# Designing a minibinder for a DNA repair methyltransferase

The target is a methylated-DNA-[protein]-cysteine S-methyltransferase from the Terrabacteria group.

Target sequence: MPAAPDFAARVYAVVARVPPGRVTTYGRVARAIGDPRGARMVGWALASVVPGSDIPCHRVVNRVGLLSGGWHFGHPDVMRDLLVGEDVPFADEYRVDLDACVWDPWEDDDSAEGPPRDAGVVLDAM

Starting binder, 94 residues: MKEKYKLQTHFAINSEGNLIILSNVLPEKGFIVYAALMKVKKPSEKTIKKIKKIIDKISKKKKTKKKYRKILKKIAKKYNADFVEDEYEDEEDQ

Backbone model:
């Protein structure tokens, strides 16, 4: 059965945020939408994306960096070539170097706090 | 009852002459339950044909996830292949 429409829409919203040159994993997307056990459902939602969509499904890989979802693109080389064209680092021909390029959906939210900042030191004449 | 899956495999020869084998184990409908990548360094054409024949043979009948995993690991060992795998977190027998 395909993923429920609300679930799929939440998946697509997170995946749309993955920047070029970075990748995320099915499990990270599942956690970001509040369903940490939903990695397989995330994969199925992404495999259900229609051709021509703007959703960057190619930027989602499994937890060891394999391009296992490449058949959605008709051929695994298509997925690989898209990632190579975005300068994603590879550890093998069909495996990305996750440590070098993984994007966590919460990075942008946490980065809004910026570098360590001591809010208590605003004692300087405020 | 353990679910039986099909095997989906892509073969490639890279610019260094290495055989790359990307294998997915999946249901008829649904997402992948297990994936593996094998790299065999500079195999002869005879070796490539042997490996393709073995994988074609095991693909003819659906098998459990554990059975495919065991067979793929055995192939990787026989041909001294680099091997990377992912078992998606729905393991049924621990």
């Amino acid at each position: 059965m395909p993923a429920a429409p609300d679930f799929a829409a939440r998946v697509y919203a997170v995946v749309a945020r993955v920047p070029p040159g970075r990748v995320t994993t099915y499990g990270r997307v599942a956690r970001a939408i509040g369903d940490p056990r939903g990695a397989r459902m995330v994969g199925w939602a992404l495999a259900s994306v229609v051709p021509g969509s703007d959703i960057p499904c190619h930027r989602v890989v499994n937890r060891v960096g394999l391009l296992s979802g490449g058949w959605h693109f008709g051929h695994p080389d298509v997925m690989r070539d898209l990632l190579v064209g975005e300068d994603v680092p590879f550890a093998d021909e069909y495996r990305v170097d996750l440590d070098a390029c993984v994007w966590d959906p919460w990075e942008d939210d946490d980065s809004a706090e910026g570098p360590p900042r001591d809010a208590g030191v605003v004692l300087d004449a405020m | 009852m353990k679910e039986k899956y099909k095997l989906q495999t892509h073969f490639a020869i890279n610019s260094e002459g290495n055989l790359i084998i990307l294998s997915n184990v999946l249901p008829e409908k649904g997402f992948i339950v297990y994936a593996a990548l094998m790299k065999v360094k500079k195999p002869s054409e005879k070796t490539i044909k042997k490996i393709k024949k073995i994988i074609d043979k095991i693909s003819k009948k659906k098998k459990t996830k554990k059975k495919y995993r065991k067979i793929l690991k055995k192939i990787a060992k026989k041909y001294n292949a680099d091997f990377v795998e992912d078992e998606y977190e729905d393991e049924e027998d621990q």

The target site includes an aromatic and aliphatic patch (L66, L67, W71, P76, Y94), a basic region (R37, R40, R63) and an acidic pair (D92, E93). The binder faces it with four strands, the loop around its F31, and an acidic tail.

All structures and binding effects here are computed, not measured. Each variant is compared with the template, the best design up to that point.

## The sheet and the acidic tail

Is binding to the target preserved in the L22->F variant?

Result: Yes, it is predicted to be essentially preserved, and the template stays. On strand 2, binder L22 rests against target W71, P76 and Y94. The ring keeps P76 and Y94 and trades W71 for L66 and L67, apparently an even exchange of nonpolar surface.

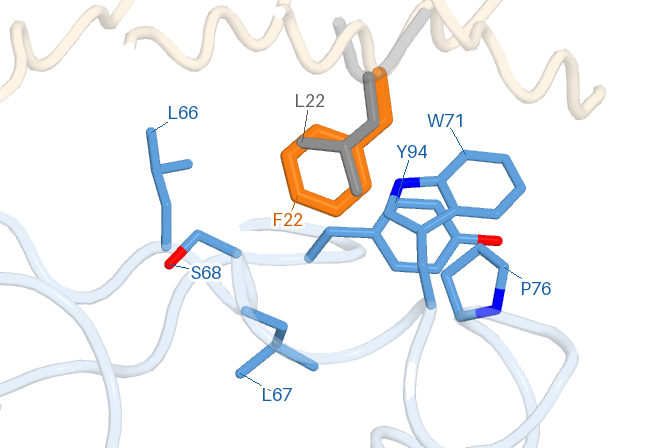
L22->F near target L66, L67, W71, P76 and Y94, with the old side chain gray, the new one orange and target residues blue. In every panel, a dashed line is a polar contact in that particular model; the text follows the consensus of the predictions, so the two can differ.

With D86->Y, is binding tightened or loosened?

Result: Greatly loosened, by the look of the prediction, so the template stays. Binder D86, on strand 4, hydrogen-bonds to target N62, forms a salt bridge with R63 and touches V64. The variant has no reliable pose, but a bulky, neutral ring probably cannot replace this compact, charged group.

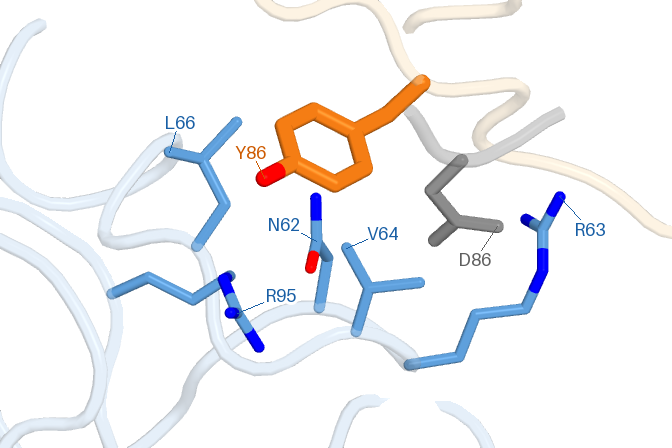
D86->Y beside target N62, R63 and V64.

How would binding shift if the binder took on E89->D?

Result: It is not expected to shift, and the template stays. Binder E89, in the tail, forms a salt bridge with target R63, while the shorter aspartate finds no lasting partner. That bridge seems dispensable.

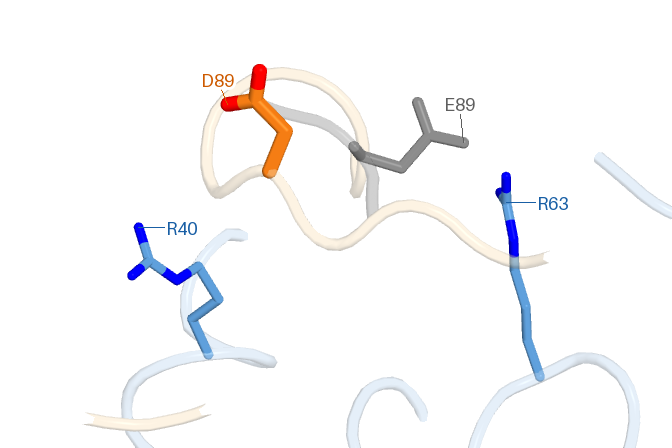
E89->D with target R40 and R63.

## Strand 3 and the loops

Is the effect of A35->T on affinity positive, negative, or null?

Result: Positive, as predicted, and this variant becomes the template. On strand 3, binder A35 only grazes target N62, L66 and S68, whereas threonine sits against L66 and S68. Its small, branched side chain suits a strand and plausibly fills a gap. Binder H10 also gains a hydrogen bond to target D77.

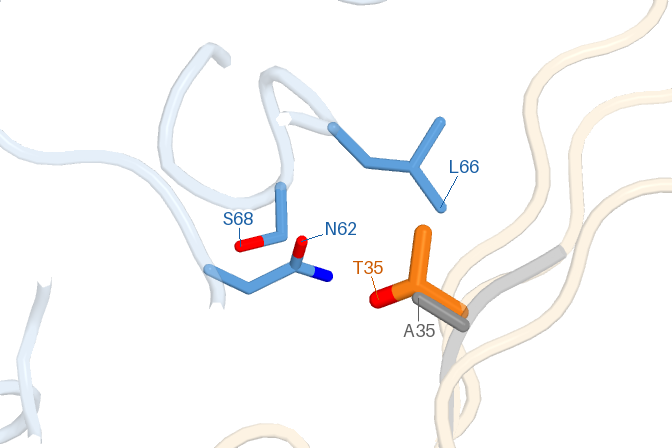
A35->T facing target N62, L66 and S68.

Is binding preserved in the variant with I32->P, Y88->E and E89->D?

Result: Preserved and improved in the model, so all three mutations enter the template. Binder position 32 loosens its contact with target S68, position 88 loses a faint touch on Y26, and position 89 gives up the salt bridge it now makes with R40. Binder V33 gains contact with R40. These contacts do not explain the gain, and no single mutation can be credited.

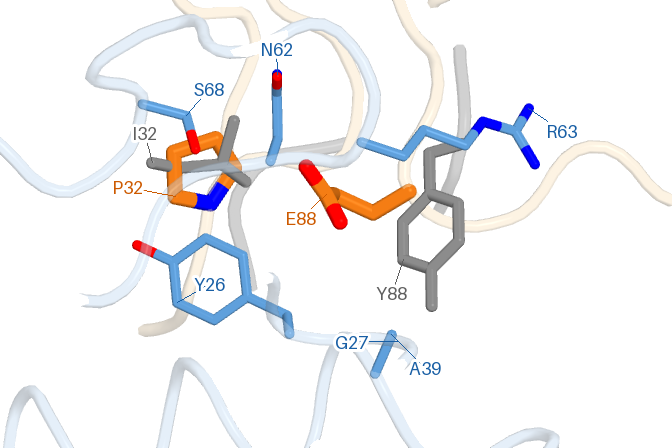
Y88->E and I32->P near target Y26, N62, R63 and S68.

## Strands 1 and 2 and their neighbors

With Q8->K, N14->M and V84->F, is binding tightened or loosened?

Result: Predicted binding is much looser, and the template stays. In the template, binder Q8 lies against target W71, N14 hydrogen-bonds to E93, and V84 contacts V64 and R95. The variant cannot be placed with confidence. A lost hydrogen bond or crowding at 84 could be responsible.

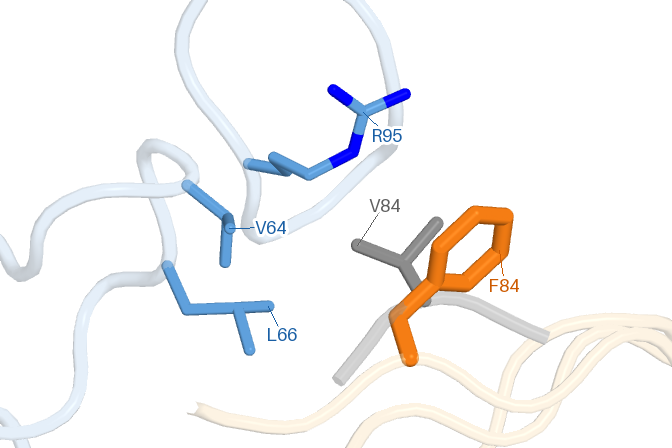
V84->F beside target V64, L66 and R95.

How would binding shift with Q8->M, N14->Y and F31->T?

Result: It is expected to weaken sharply, leaving the template unchanged. Binder Q8 and N14 are again replaced, along with F31, whose ring covers target Y26, R40, G43, W44 and G69. No trustworthy pose emerges. Threonine is probably too small to cover that surface, though its effect is not isolated.

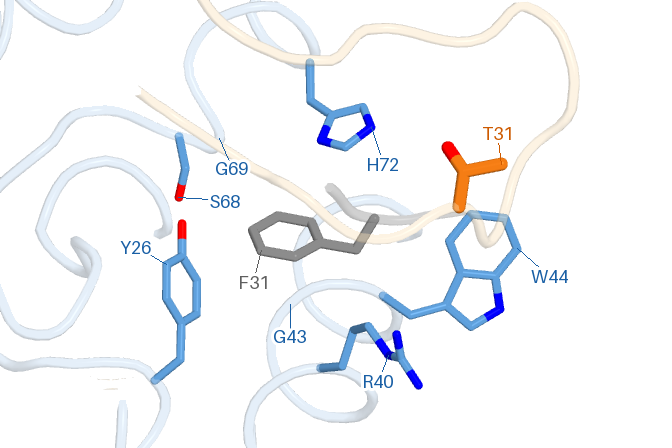
F31->T, with the variant laid onto the earlier design's pose, near target Y26, R40, G43 and W44.

Is the effect of L22->F on the current template's affinity positive, negative, or null?

Result: Positive in the prediction, and F22 joins the template. The ring again leaves target W71, reaches L67, and keeps P76 and Y94. The backbone of binder F31 and P32 now hydrogen-bonds to target R40, although binder N24 loses its bond to S68. This mutation was neutral earlier, so its value seems to depend on the surrounding sequence.

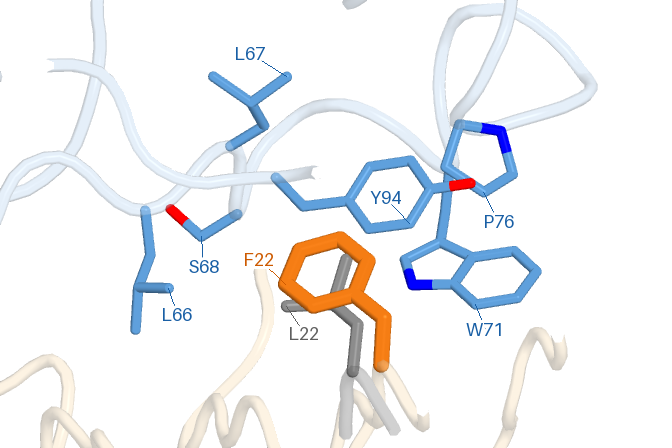
L22->F among target L67, W71, P76 and Y94.

## Around the target's R40 and L66

Is binding preserved in the P32->D variant?

Result: No, predicted binding is reduced, and the template stays. Aspartate forms a salt bridge with target R40, but the backbone hydrogen bonds from binder positions 31 and 32 to that arginine disappear. The loop shape that proline supports may matter more than a charge pair.

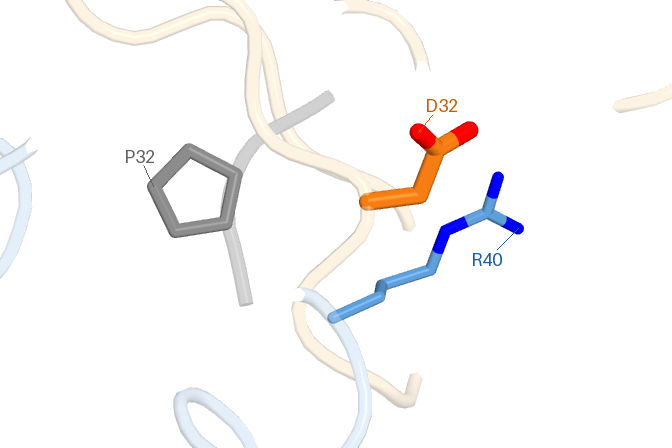
P32->D at target R40, with the old binder laid onto the new pose.

With E85->K, is binding tightened or loosened?

Result: Loosened, according to the model, so the template stays. Either side chain on strand 4 only brushes target V64 and L66, so direct contacts do not explain it. The binder loop's backbone bonds to target R40 are lost, and reversing a charge near a basic region may shift the pose.

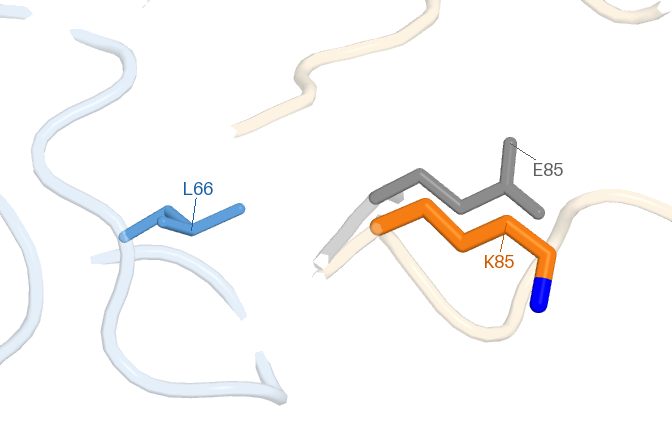
E85->K near target L66.

How would binding shift with A12->R, T35->I and E92->K?

Result: It is predicted to weaken greatly, and the template stays. Binder position 12, which hardly reached target Y94, now pairs with D77 but lies close to the positive R80. Binder K92 leaves target P36 and R37 and approaches R63, also positive. Isoleucine keeps threonine's contacts with L66 and S68. Repulsion is a plausible cause, but the mutations are not tested separately.

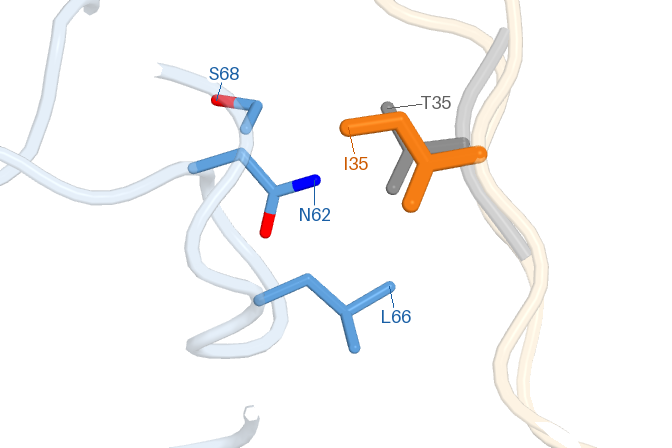
T35->I facing target N62, L66 and S68.

## Around the target's acidic pair

Is the effect of L37->Y on affinity positive, negative, or null?

Result: Null, as computed, and the template stays. Like leucine, tyrosine on strand 3 lies against target L66, D92 and Y94. It adds a hydrogen bond to E93, which may bring little because water competes for such groups.

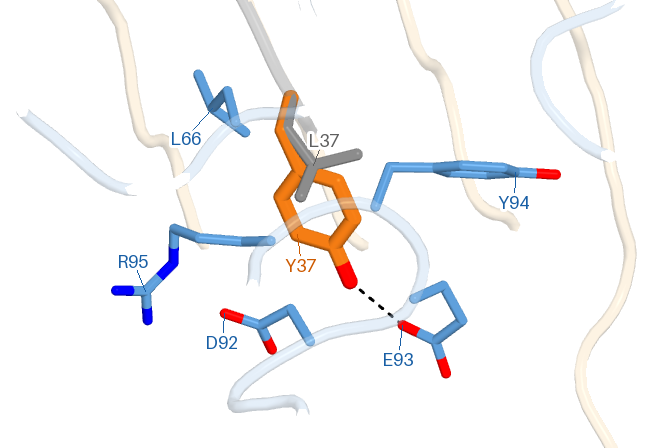
L37->Y against target L66, D92, E93 and Y94.

Is binding preserved in the variant with P32->A, V33->I and K39->I?

Result: No, it is expected to fall, and the template stays. Binder I33 contacts target R40 more fully than valine does, but the loop's backbone bonds to R40 vanish. Binder I39 merely touches target D92, where lysine formed salt bridges with D92 and E93. Either loss could account for the drop.

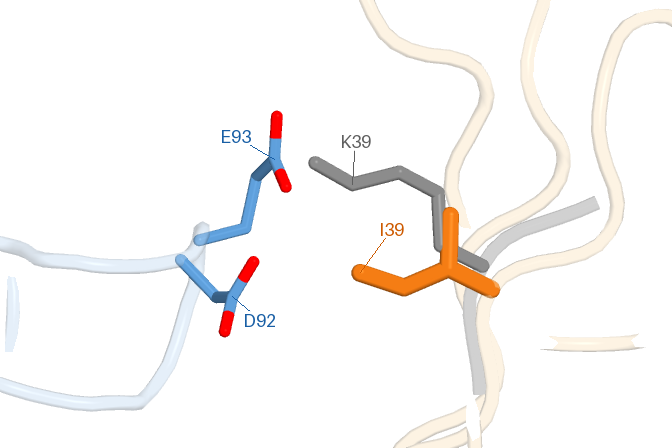
K39->I beside target D92 and E93.

## Strand 4 and the tail

With V84->E, is binding tightened or loosened?

Result: Much loosened in the prediction, so the template stays. Binder V84 sits against target L66 and R95. Glutamate makes a salt bridge with R95, but loses L66 and comes near the negative D92, while backbone bonds to target R40 also break. The position appears to suit a nonpolar side chain.

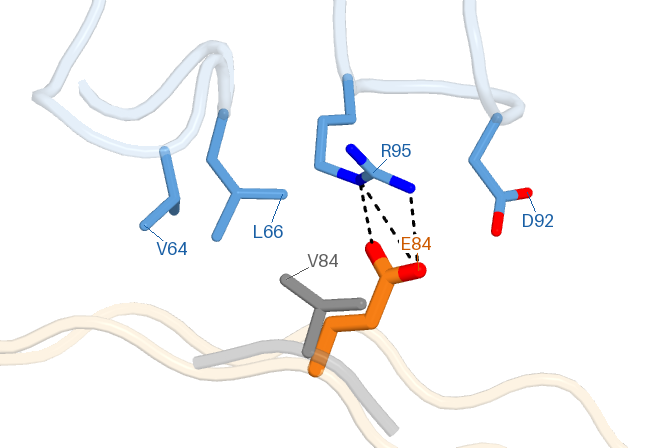
V84->E among target V64, L66, D92 and R95.

How would binding shift if the binder took on E92->R?

Result: Predicted binding hardly shifts, and the template stays. Binder E92 rests on target P36 and R37, while arginine makes no persistent contact. This part of the tail seems to contribute little and can tolerate a charge reversal.

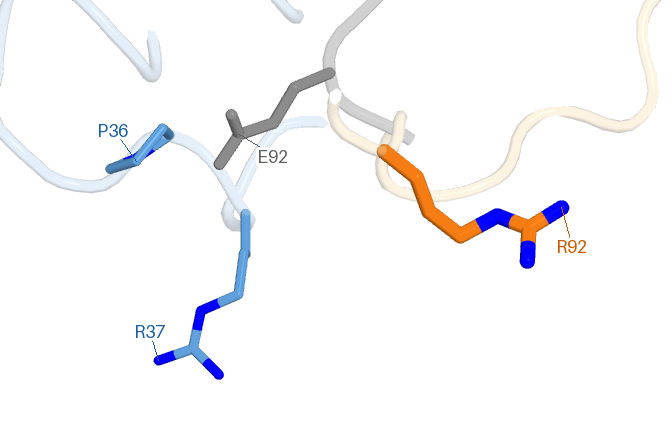
E92->R near target P36 and R37.

Is the effect of V84->I on affinity positive, negative, or null?

Result: Null in the model, and the template stays. Isoleucine keeps target R95 and exchanges L66 for V64. A similar branched, nonpolar side chain appears to serve equally well.

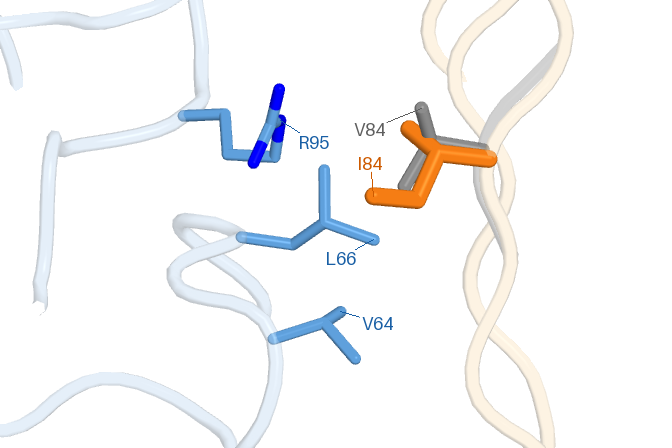
V84->I beside target V64, L66 and R95.

## Around the target's Y94

Is binding preserved in the variant with N14->F, F31->M and E92->Q?

Result: No, predicted binding drops steeply, and the template stays. Binder F14 touches target R80, E93 and Y94 but loses asparagine's hydrogen bond to E93. M31 keeps Y26, yet loses G43 and the backbone bond to R40. Binder Q92 lets go of target P36 and R37. Since arginine is tolerated at 92, positions 14 and 31 are the likelier causes.

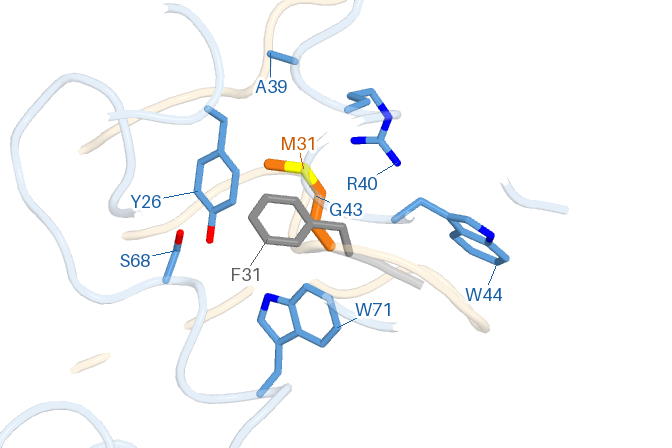
F31->M near target Y26, R40, G43 and W44.

With F22->K, N24->A and D93->T, is binding tightened or loosened?

Result: Greatly loosened, the model suggests, and the template stays. Binder K22 forms a salt bridge with target D77 and a hydrogen bond to Y94, but abandons L67 and P76. A24 settles against W71, which asparagine only skimmed, and binder T93 loses aspartate's salt bridge to R63. Placing a charge in the nonpolar patch may be costly, though the other mutations could contribute.

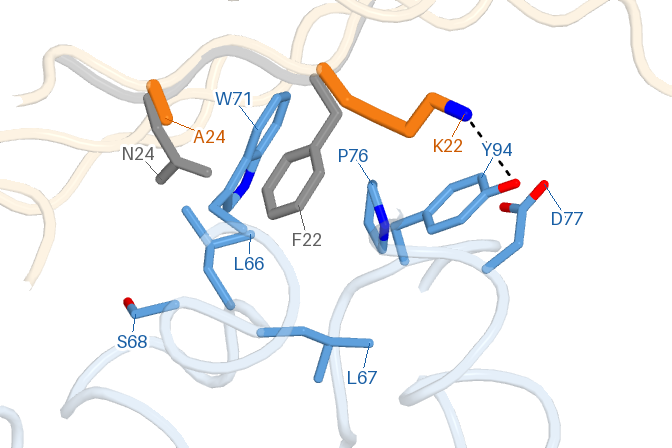
F22->K and N24->A near target L67, W71, P76, D77 and Y94.

## What this target wants from a binder

The best design carries L22->F, I32->P, A35->T, Y88->E and E89->D. It is predicted to bind far better than the starting binder, with a confidently modelled interface.

Final sequence: MKEKYKLQTHFAINSEGNLIIFSNVLPEKGFPVYTALMKVKKPSEKTIKKIKKIIDKISKKKKTKKKYRKILKKIAKKYNADFVEDEEDDEEDQ

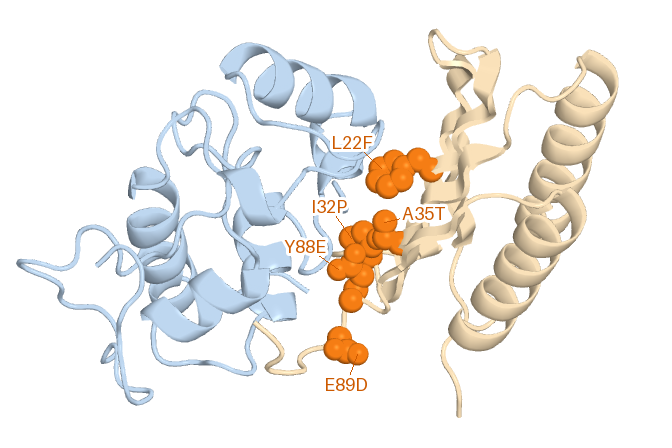
The whole final complex, with the target pale blue, the binder pale orange and the side chains that differ from the start as orange spheres.

The predictions favor nonpolar cover for target L66, L67, P76 and Y94. Binder I20, F22, T35 and L37 supply it, with tyrosine also tolerated at 37. Binder position 84 suits valine or isoleucine.

Around this core, they favor binder F31 against target Y26 and G43, and P32 in a loop whose backbone bonds to R40. They also support keeping binder N14 and K39 at the target's acidic pair, although N14, F31 and K39 change only alongside other mutations.

Toward target N62, R63 and R40, the predictions favor acidic residues, particularly binder D86. In the final model, binder E88 hydrogen-bonds to target N62 and S68, D90 reaches the backbone of A39 and R40, and D89 and D93 pair with R63. Binder positions 89 and 92 appear more forgiving.

The predictions argue against tyrosine at binder position 86, lysine at 85, and acids at 32 or 84. They also discourage gaining a salt bridge at the expense of nonpolar contact or backbone hydrogen bonds, or where the new charge lands beside a like one.